Q: The target is the ATPase component of an ABC-type transport system involved in resistance to organic solvents: MSFVSPSTATEPTTQLPHAGNLPAGDQVRRDGNGQLRHSMEVRNVVKSFGSFRVMNGMSIDFVDDAITTVLGPSGTGKSVLLKHLVGLLEPDDGEIVVFGKNIWQISEKERYDLRKKFGVLFQDGALFGSMNIYDNTAFPLRKHTDLDESDIEEIVVSRLQEVGLEKAMAKLPSEVSGGMRKRAGFARALVLDPEVVLFDEPDSGLDPVRTSLLNDLILKMHNEHKGTYLLVTHDIRTARKVSDYVGLIWQGQVVHYGEAEEAFASEDPFVRQFLSGDSAGPLGMD

The starting design is a 63-residue minibinder: MTKFEKALKDLEKALKKAKELGEKSPSVDLEDIFNSVIEKFNFLFNPDEEEKEKVEKKVKKYL

In silico complex, binder last:
């Protein structure tokens, strides 16, 4: 278990949760010291774009084989966090450790190989517009494996059936709904049997019924395929439904991290307002 | 057309749309939009060293 220390704070860290109280259980992996194993660790990361500091000494660790949801308002660095984890964006300070390696202290080839262990569902599905649903889903297999097309077809058809798209395989992304594009992106994210799946606001733009169905699918796929899931979202219903752990980001820092049950029962006024959606409280003013 | 060539065409279309957006909206930082498009493409495609050169050539057409 990694301890997190805010590098720029002069105040007590009691408002920033640490992973030291994470649950023990048969469903999570442990290291050789009996501590919870983490697939990804963010250590005092700082990142700015011009004068805007997006990550301000952020620290958070992601428990292996668990579903963690990171919540925060728009523009709070949630998608920037995902880009750091996959080695597409280098921090200005701090460390990103993935599978025990500081990903900015390994070679470019090692980062190339590391990205094969990730699946990513982007907010808009991010399908290649000139490829049909089948070809989009098959792309990682064709790029990164030596499987022949009959083996690829078996995997691709299975993943598309799991997300309910077996009758849309020949369609282009422009010929299907946004919800269908998201499910296709999910199937694509799973074809390499990734160790980590990242979800960039997967529930955005969906009505409550479609959001519930997507969240059911996330739970189903995690149960069937395992792996570490990290969702970034602002939808509290998603966090309540799918999460083993919840992290809250405010102004470039983690203001809460822990079991989902503990987060939703928290007596911290910032956490309570954040999770209730009330306008009354300490959030919303400088 | 190979799958790589199709993906490069989709990248080019996305960069062209980003450039048009930057020209219509003076407050938009065109470099940030291009970086976002390129980063998403680089993850989904995960280009090797030879492929990176081709991606960079496409990007330079829109700088």
């Amino acid at each position: 278990m990694s301890f997190v220390s805010p590098s720029t704070a002069t105040e007590p860290t009691t408002q920033l949760p640490h992973a030291g109280n994470l649950p023990a259980g048969d469903q999570v992996r442990r290291d050789g010291n009996g501590q919870l194993r983490h697939s990804m660790e963010v250590r005092n990361v700082v990142k700015s774009f011009g004068s805007f500091r997006v990550m301000n000494g952020m620290s958070i660790d992601f428990v292996d084989d668990a579903i963690t949801t990171v919540l925060g308002p728009s523009g709070t660095g949630k998608s920037v966090l995902l880009k750091h984890l996959v080695g597409l964006l280098e921090p200005d300070d701090g460390e990103i450790v993935v599978f025990g390696k500081n990903i900015w202290q390994i070679s470019e080839k090692e980062r190339y190989d590391l990205r094969k262990k990730f699946g990513v569902l982007f907010q808009d599905g991010a399908l290649f517009g000139s490829m049909n649903i089948y070809d989009n889903t098959a792309f990682p297999l064709r790029k990164h494996t030596d499987l022949d097309e009959s083996d690829i077809e078996e995997i691709v058809v299975s993943r598309l059936q799991e997300v309910g798209l077996e009758k849309a395989m020949a369609k282009l992304p422009s010929e299907v709904s946004g919800g269908m594009r998201k499910r296709a992106g999910f199937a694509r994210a799973l074809v390499l049997d990734p160790e980590v799946v990242l979800f960039d606001e997967p529930d955005s733009g969906l009505d409550p019924v479609r959001t519930s169905l997507l969240n059911d699918l996330i739970l189903k796929m995690h149960n069937e395929h395992k792996g570490t899931y990290l969702l970034v979202t602002h939808d509290i219903r998603t966090a309540r439904k799918v999460s083993d752990y919840v992290g809250l980001i405010w102004q470039g820092q983690v203001v809460h991290y822990g079991e989902a049950e503990e987060a939703f029962a928290s007596e911290d006024p910032f956490v309570r307002q954040f999770l209730s959606g009330d306008s009354a409280g300490p959030l919303g003013m400088d | 057309m190979t799958k790589f060539e199709k993906a490069l065409k989709d990248l080019e279309k996305a960069l062209k749309k980003a450039k048009e957006l930057g020209e219509k909206s003076p407050s938009v930082d065109l470099e940030d939009i291009f970086n976002s498009v390129i980063e998403k493409f680089n993850f989904l495609f995960n280009p090797d060293e030879e492929e990176k050169e081709k991606v960079e050539k496409k990007v330079k057409k829109y700088l």

Where do they meet?

A: Binder helix 2 lies across a hydrophobic patch that includes target Val120, Phe122, Phe128 and Phe139. Helix 1 meets the target loop from Phe128 to Met131, while helix 3 and the loop before it reach target Glu108, Tyr112, Arg115 and Lys143. All structures and outcomes here come from computation, with no assay behind them.

Q: Each trial is compared with the reference, the best design so far. What does Leu44Ile do to the starting design?

A: Leu44, in helix 2, rests against target Phe122, Ala126 and Arg188. The substitution is predicted to strengthen binding and enters the reference. Isoleucine keeps Phe122 and Arg188 but trades Ala126 for target Phe128, so branching nearer the backbone may fit better between the two rings.

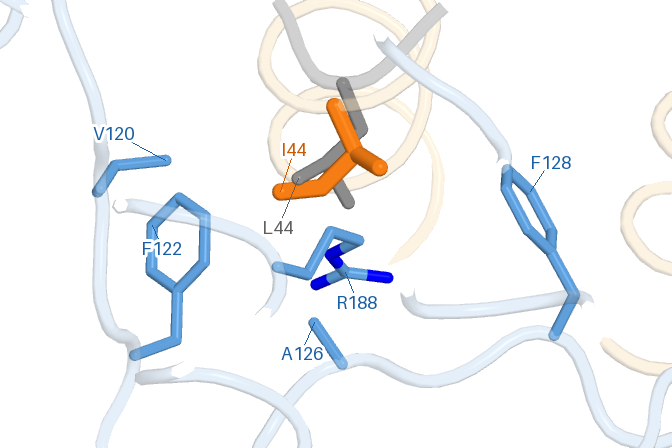
Leu44Ile, with the old side chain gray, the new one orange, and target Val120, Phe122, Ala126, Phe128 and Arg188 blue. The close-ups each come from a single predicted structure, whose polar contacts are dashed; some don't hold up in repeat predictions, and the text doesn't count them.

Q: What about Glu51Pro?

A: Glu51, in helix 3, forms a salt bridge with target Lys143. Proline is expected to hurt badly and is dropped. No reliable pose emerges. Proline lacks a backbone amide hydrogen and may disturb the helix.

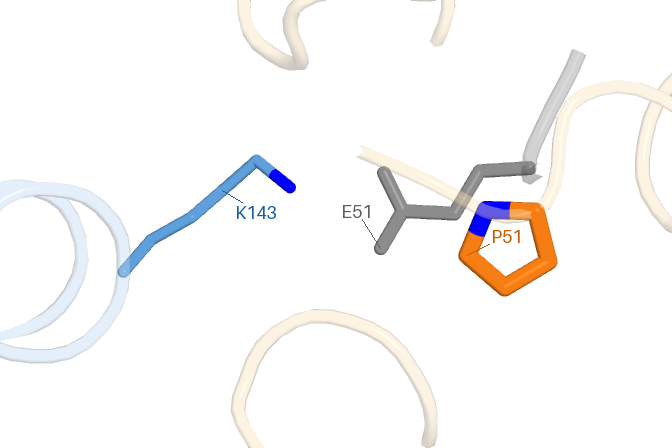
Glu51Pro laid onto the earlier design's pose, beside target Lys143.

Q: And Glu39Ser?

A: Glu39, in helix 2, lies against target Lys83 and pairs with its charge. Serine is expected to help, so it joins Ile44 in the reference. It only grazes Lys83, and the contacts do not explain the gain.

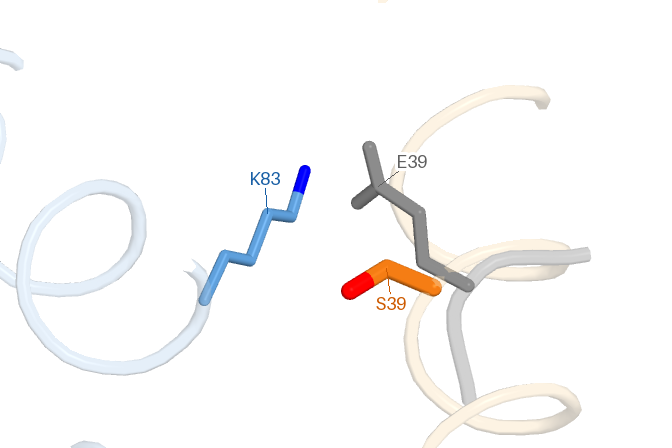
Glu39Ser beside target Lys83.

Q: How does Asn46Leu fare?

A: Asn46, in the loop after helix 2, hydrogen-bonds to target Arg115 and the backbone of target Tyr112, nestling against both and His144. Leucine is predicted to weaken binding greatly, and the reference stands. It keeps those neighbours, adds target Lys116 and bonds to Tyr112 through its own backbone, but its side chain cannot hydrogen-bond, which is probably the cost. Elsewhere, binder Phe45 reaches target Phe128, and binder Glu49 nears the like charge of target Glu108.

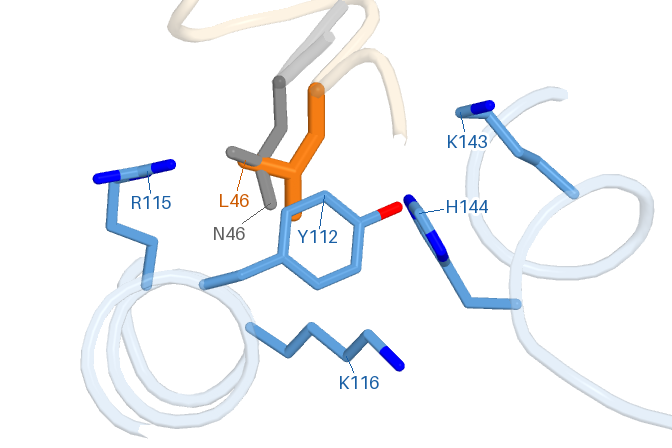
Asn46Leu among target Tyr112, Arg115, Lys116, Lys143 and His144.

Q: What happens with Glu51Ile?

A: This removes the helix 3 salt bridge to target Lys143. Predicted binding stays about the same, and Glu51 is retained. Isoleucine finds no lasting contact, while binder Phe4 gains target Phe139 and Lys143, and binder Lys3 shifts from target Arg142 to Asp135. The bridge looks dispensable, suggesting that proline's problem lies in the backbone.

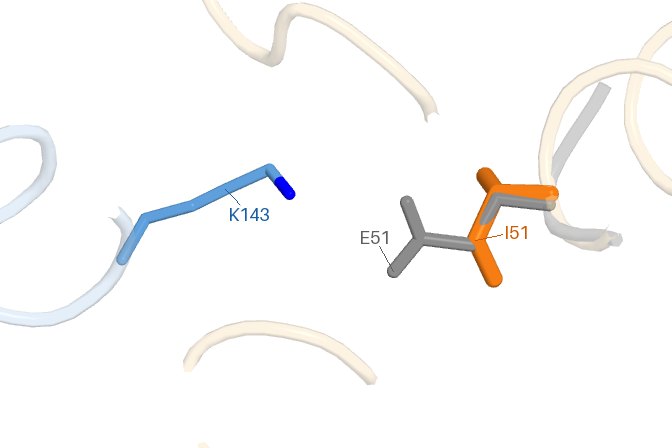
Glu51Ile beside target Lys143.

Q: What does Asp10Arg do?

A: Asp10, in helix 1, touches target Phe128 and hydrogen-bonds to the backbone of target Gly129 and Ser130, plus the Ser130 side chain. Arginine is expected to hurt severely and is not kept. It only brushes Gly129 and Ser130, and binder Lys3, Ala7 and Lys40 lose target Arg142, Phe128 and Ala126, respectively. A long hydrogen-bond donor seems a poor substitute for a short acceptor here.

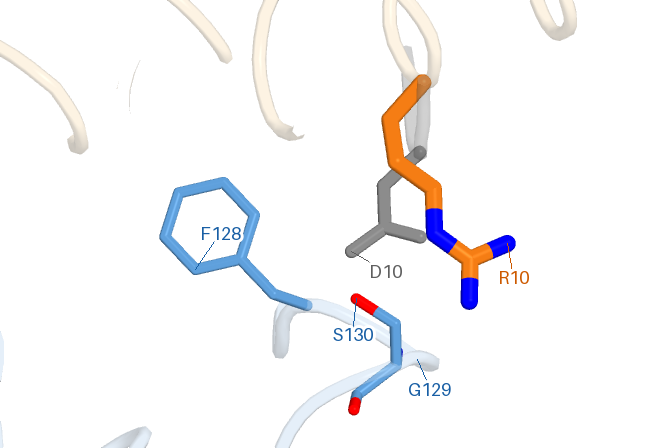
Asp10Arg with target Phe128, Gly129 and Ser130.

Q: And Asp10Asn?

A: Here an amide replaces the carboxylate that holds target Gly129 and Ser130. Binding is predicted to weaken, though less than with arginine, so Asp10 stays. Asparagine preserves the hydrogen bonds and the contact with target Phe128. The negative charge probably makes those bonds more favorable.

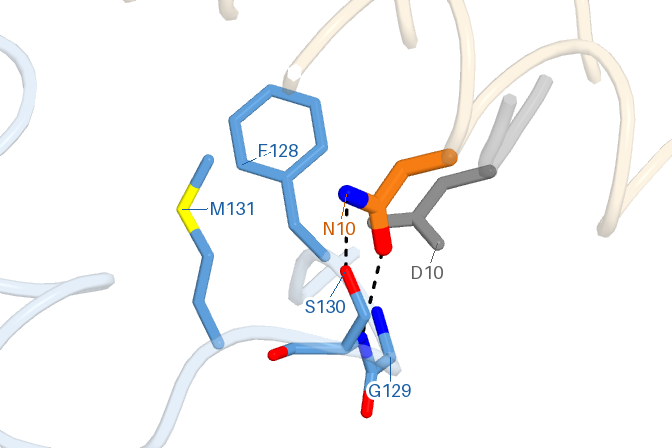
Asp10Asn with target Phe128, Gly129, Ser130 and Met131.

Q: What comes of Lys40Met?

A: Lys40, in helix 2, lies along target Phe122 and Ala126 and forms a salt bridge with target Asp124. The substitution is predicted to weaken binding sharply and is discarded. The binder cannot be placed with confidence, so its new contacts are unknown. Methionine offers similar reach without the charge, which suggests that pairing with Asp124 matters.

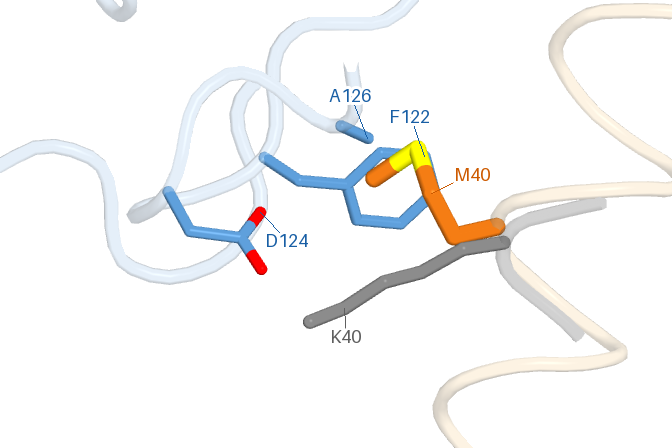
Lys40Met laid onto the earlier design's pose, with target Phe122, Asp124 and Ala126.

Q: How about Asn46Pro?

A: This replaces the loop amide bonded to target Tyr112 and Arg115. It is expected to hurt greatly, leaving the reference unchanged. The resulting pose is uncertain, but proline cannot supply those side-chain hydrogen bonds and may also force the loop into another shape.

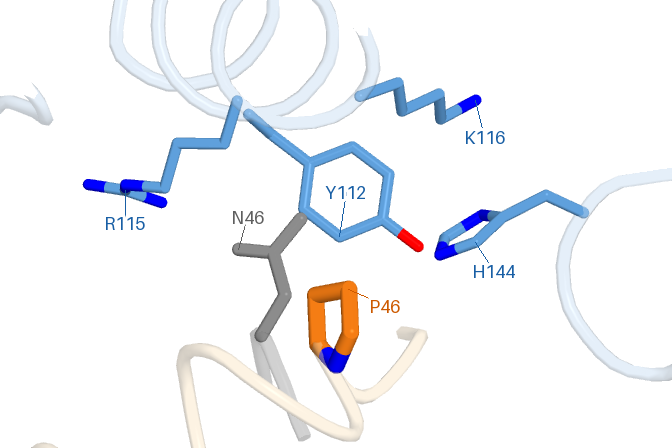
Asn46Pro with target Tyr112, Arg115, Lys116 and His144.

Q: What does Lys52Phe change?

A: Lys52, in helix 3, pairs with target Glu108 but also sits near the positive target Arg115. Phenylalanine is expected to make little difference, and Lys52 remains. The ring has no stable partner on the target. Losing an attraction and a repulsion together may cancel out, or the position may simply contribute little.

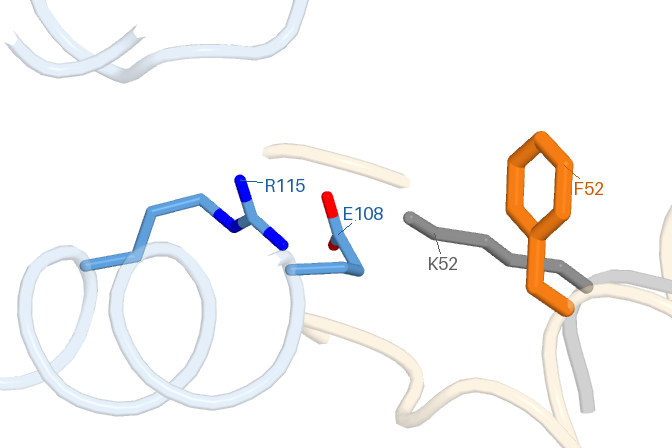
Lys52Phe with target Glu108 and Arg115.

Q: And Phe45Trp?

A: Phe45, at the end of helix 2, leans on target Phe139 and Lys143. Binding is predicted to be essentially unchanged, so the reference keeps phenylalanine. Tryptophan holds both contacts and adds target Phe128. Binder Ile44 gains target Ala126 and Phe139, and binder Lys3 leaves target Arg142 for a salt bridge with Asp135. There seems to be room for a larger ring, but no net reward.

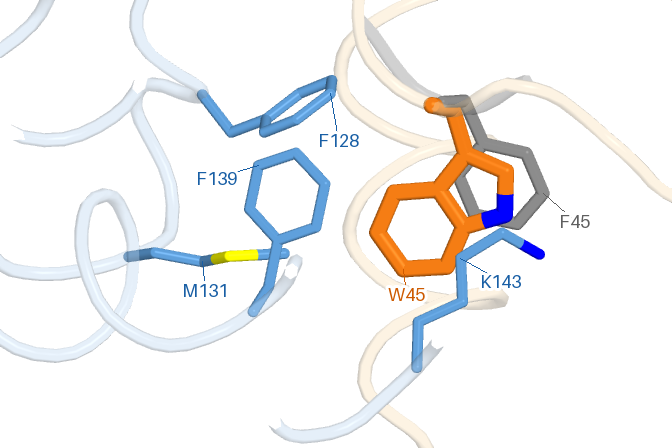
Phe45Trp among target Phe128, Met131, Phe139 and Lys143.

Q: How does Asn46Asp turn out?

A: Asn46 sits against target His144 while bonding to target Arg115 and the Tyr112 backbone. Aspartate is expected to hurt and is set aside. It forms a salt bridge with Arg115 and still touches Tyr112 and His144, but now bonds to Tyr112 through its own backbone. Like leucine and proline, it lacks a side-chain donor, so asparagine's bond to the target backbone probably counts for more than the new charge pair.

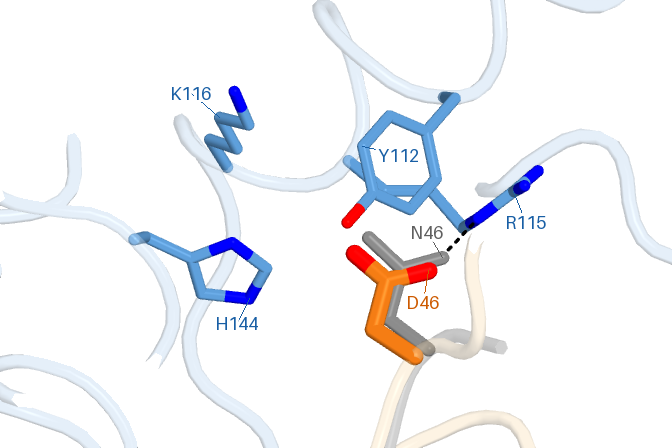
Asn46Asp with target Tyr112, Arg115, Lys116 and His144.

Q: What about Asp10Tyr?

A: A ring replaces the helix 1 carboxylate bonded to target Gly129 and Ser130. This is predicted to weaken binding by a wide margin, and Asp10 stays. Tyrosine rests on target Phe128 and Gly129 without the hydrogen bonds, and binder Lys40 loses target Ala126. Packing apparently cannot replace the polar fit to this loop.

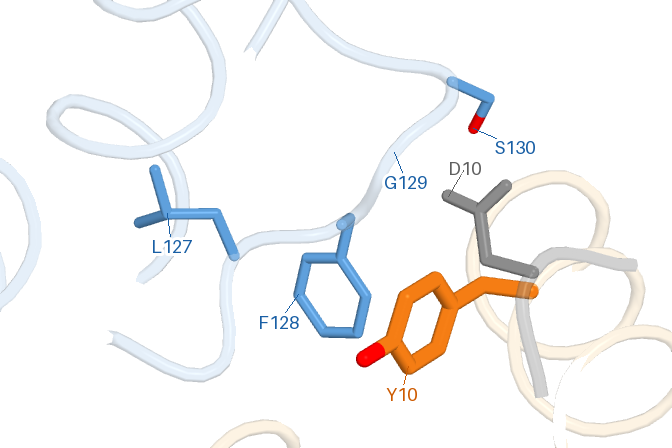
Asp10Tyr with target Leu127, Phe128, Gly129 and Ser130.

Q: What happens with Ile44Leu?

A: Ile44 contacts target Phe122, Phe128 and Arg188. Restoring leucine, now alongside binder Ser39, is expected to hurt, so isoleucine is kept. Leucine again takes target Ala126 in place of Phe128, and binder Lys40 loses Ala126. Binder Phe43 exchanges target Leu82 and Lys83 for Phe118, while binder Ser39 settles against Lys83. This agrees with the first trial and suggests that the shape at position 44 also affects how its neighbours sit.

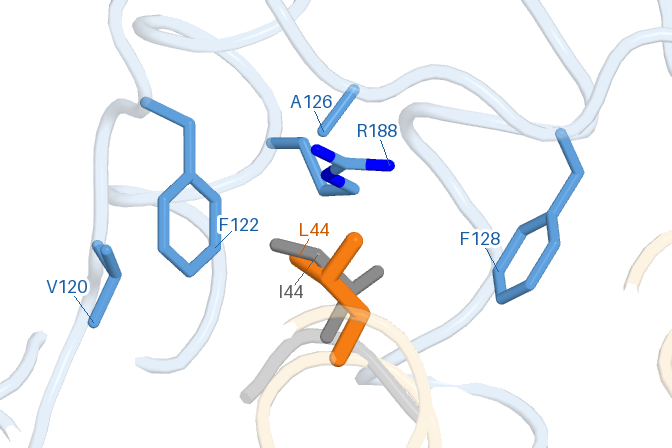
Ile44Leu among target Val120, Phe122, Ala126, Phe128 and Arg188.

Q: And Ile44Phe?

A: This puts an aromatic ring where isoleucine meets target Phe122, Phe128 and Arg188. Binding is predicted to weaken drastically, and the reference holds. There is no trustworthy pose to inspect, but the ring is plausibly too bulky for the space.

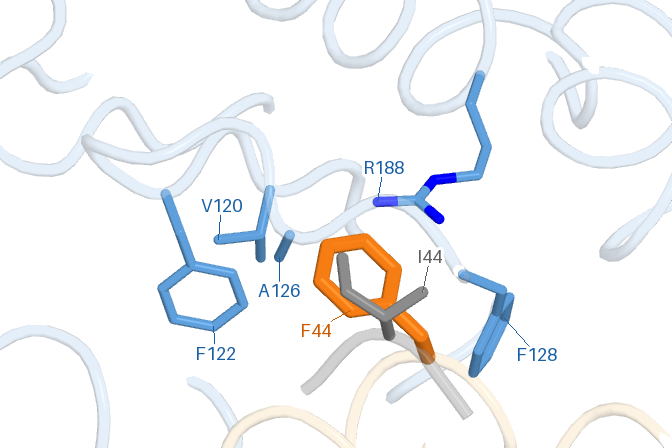
Ile44Phe among target Val120, Phe122, Ala126, Phe128 and Arg188.

Q: What does Lys3Leu do?

A: Lys3, in helix 1, lies against target Phe139 and Arg142. Leucine is predicted to strengthen binding and becomes part of the reference. It touches the same two residues, so the gain may come from offering Phe139 a more hydrophobic partner and removing a positive charge beside Arg142.

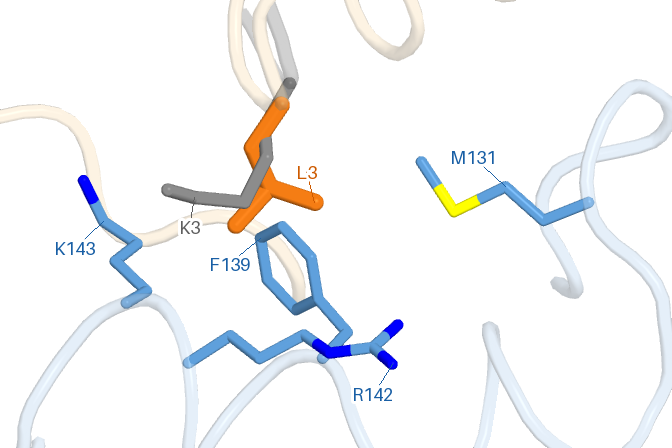
Lys3Leu with target Met131, Phe139, Arg142 and Lys143.

Q: Which design is best overall?

A: The one carrying Lys3Leu, Glu39Ser and Leu44Ile: MTLFEKALKDLEKALKKAKELGEKSPSVDLEDIFNSVISKFNFIFNPDEEEKEKVEKKVKKYL

It is predicted to bind far better than the starting design, and its interface is modelled with confidence.

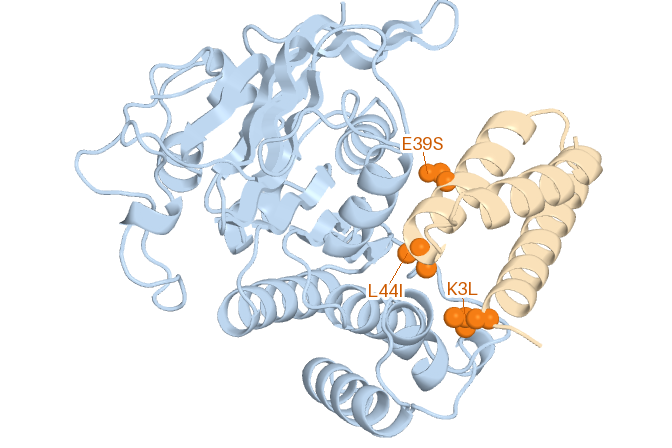
The whole final complex, with the target pale blue, the binder pale orange and the side chains that differ from the start as orange spheres.

Q: What does this target want from a binder?

A: The predictions favor a closely fitted hydrophobic centre. Binder position 44 does best with isoleucine against target Phe122 and Phe128, and position 3 prefers leucine to lysine beside target Phe139 and Arg142. Position 45 accepts phenylalanine or tryptophan. Binder Phe41 and Phe43 also cover the patch, though no trial tests them.

Around that centre, the predictions favor three polar anchors on the binder: Asp10 for target Gly129 and Ser130, Lys40 for target Asp124, and Asn46 for target Tyr112 and Arg115. The salt bridges from binder positions 39, 51 and 52 each appear dispensable. The changes to avoid are proline at 46 or 51, phenylalanine at 44, and replacing an anchor, since even an exchange between aspartate and asparagine is expected to hurt.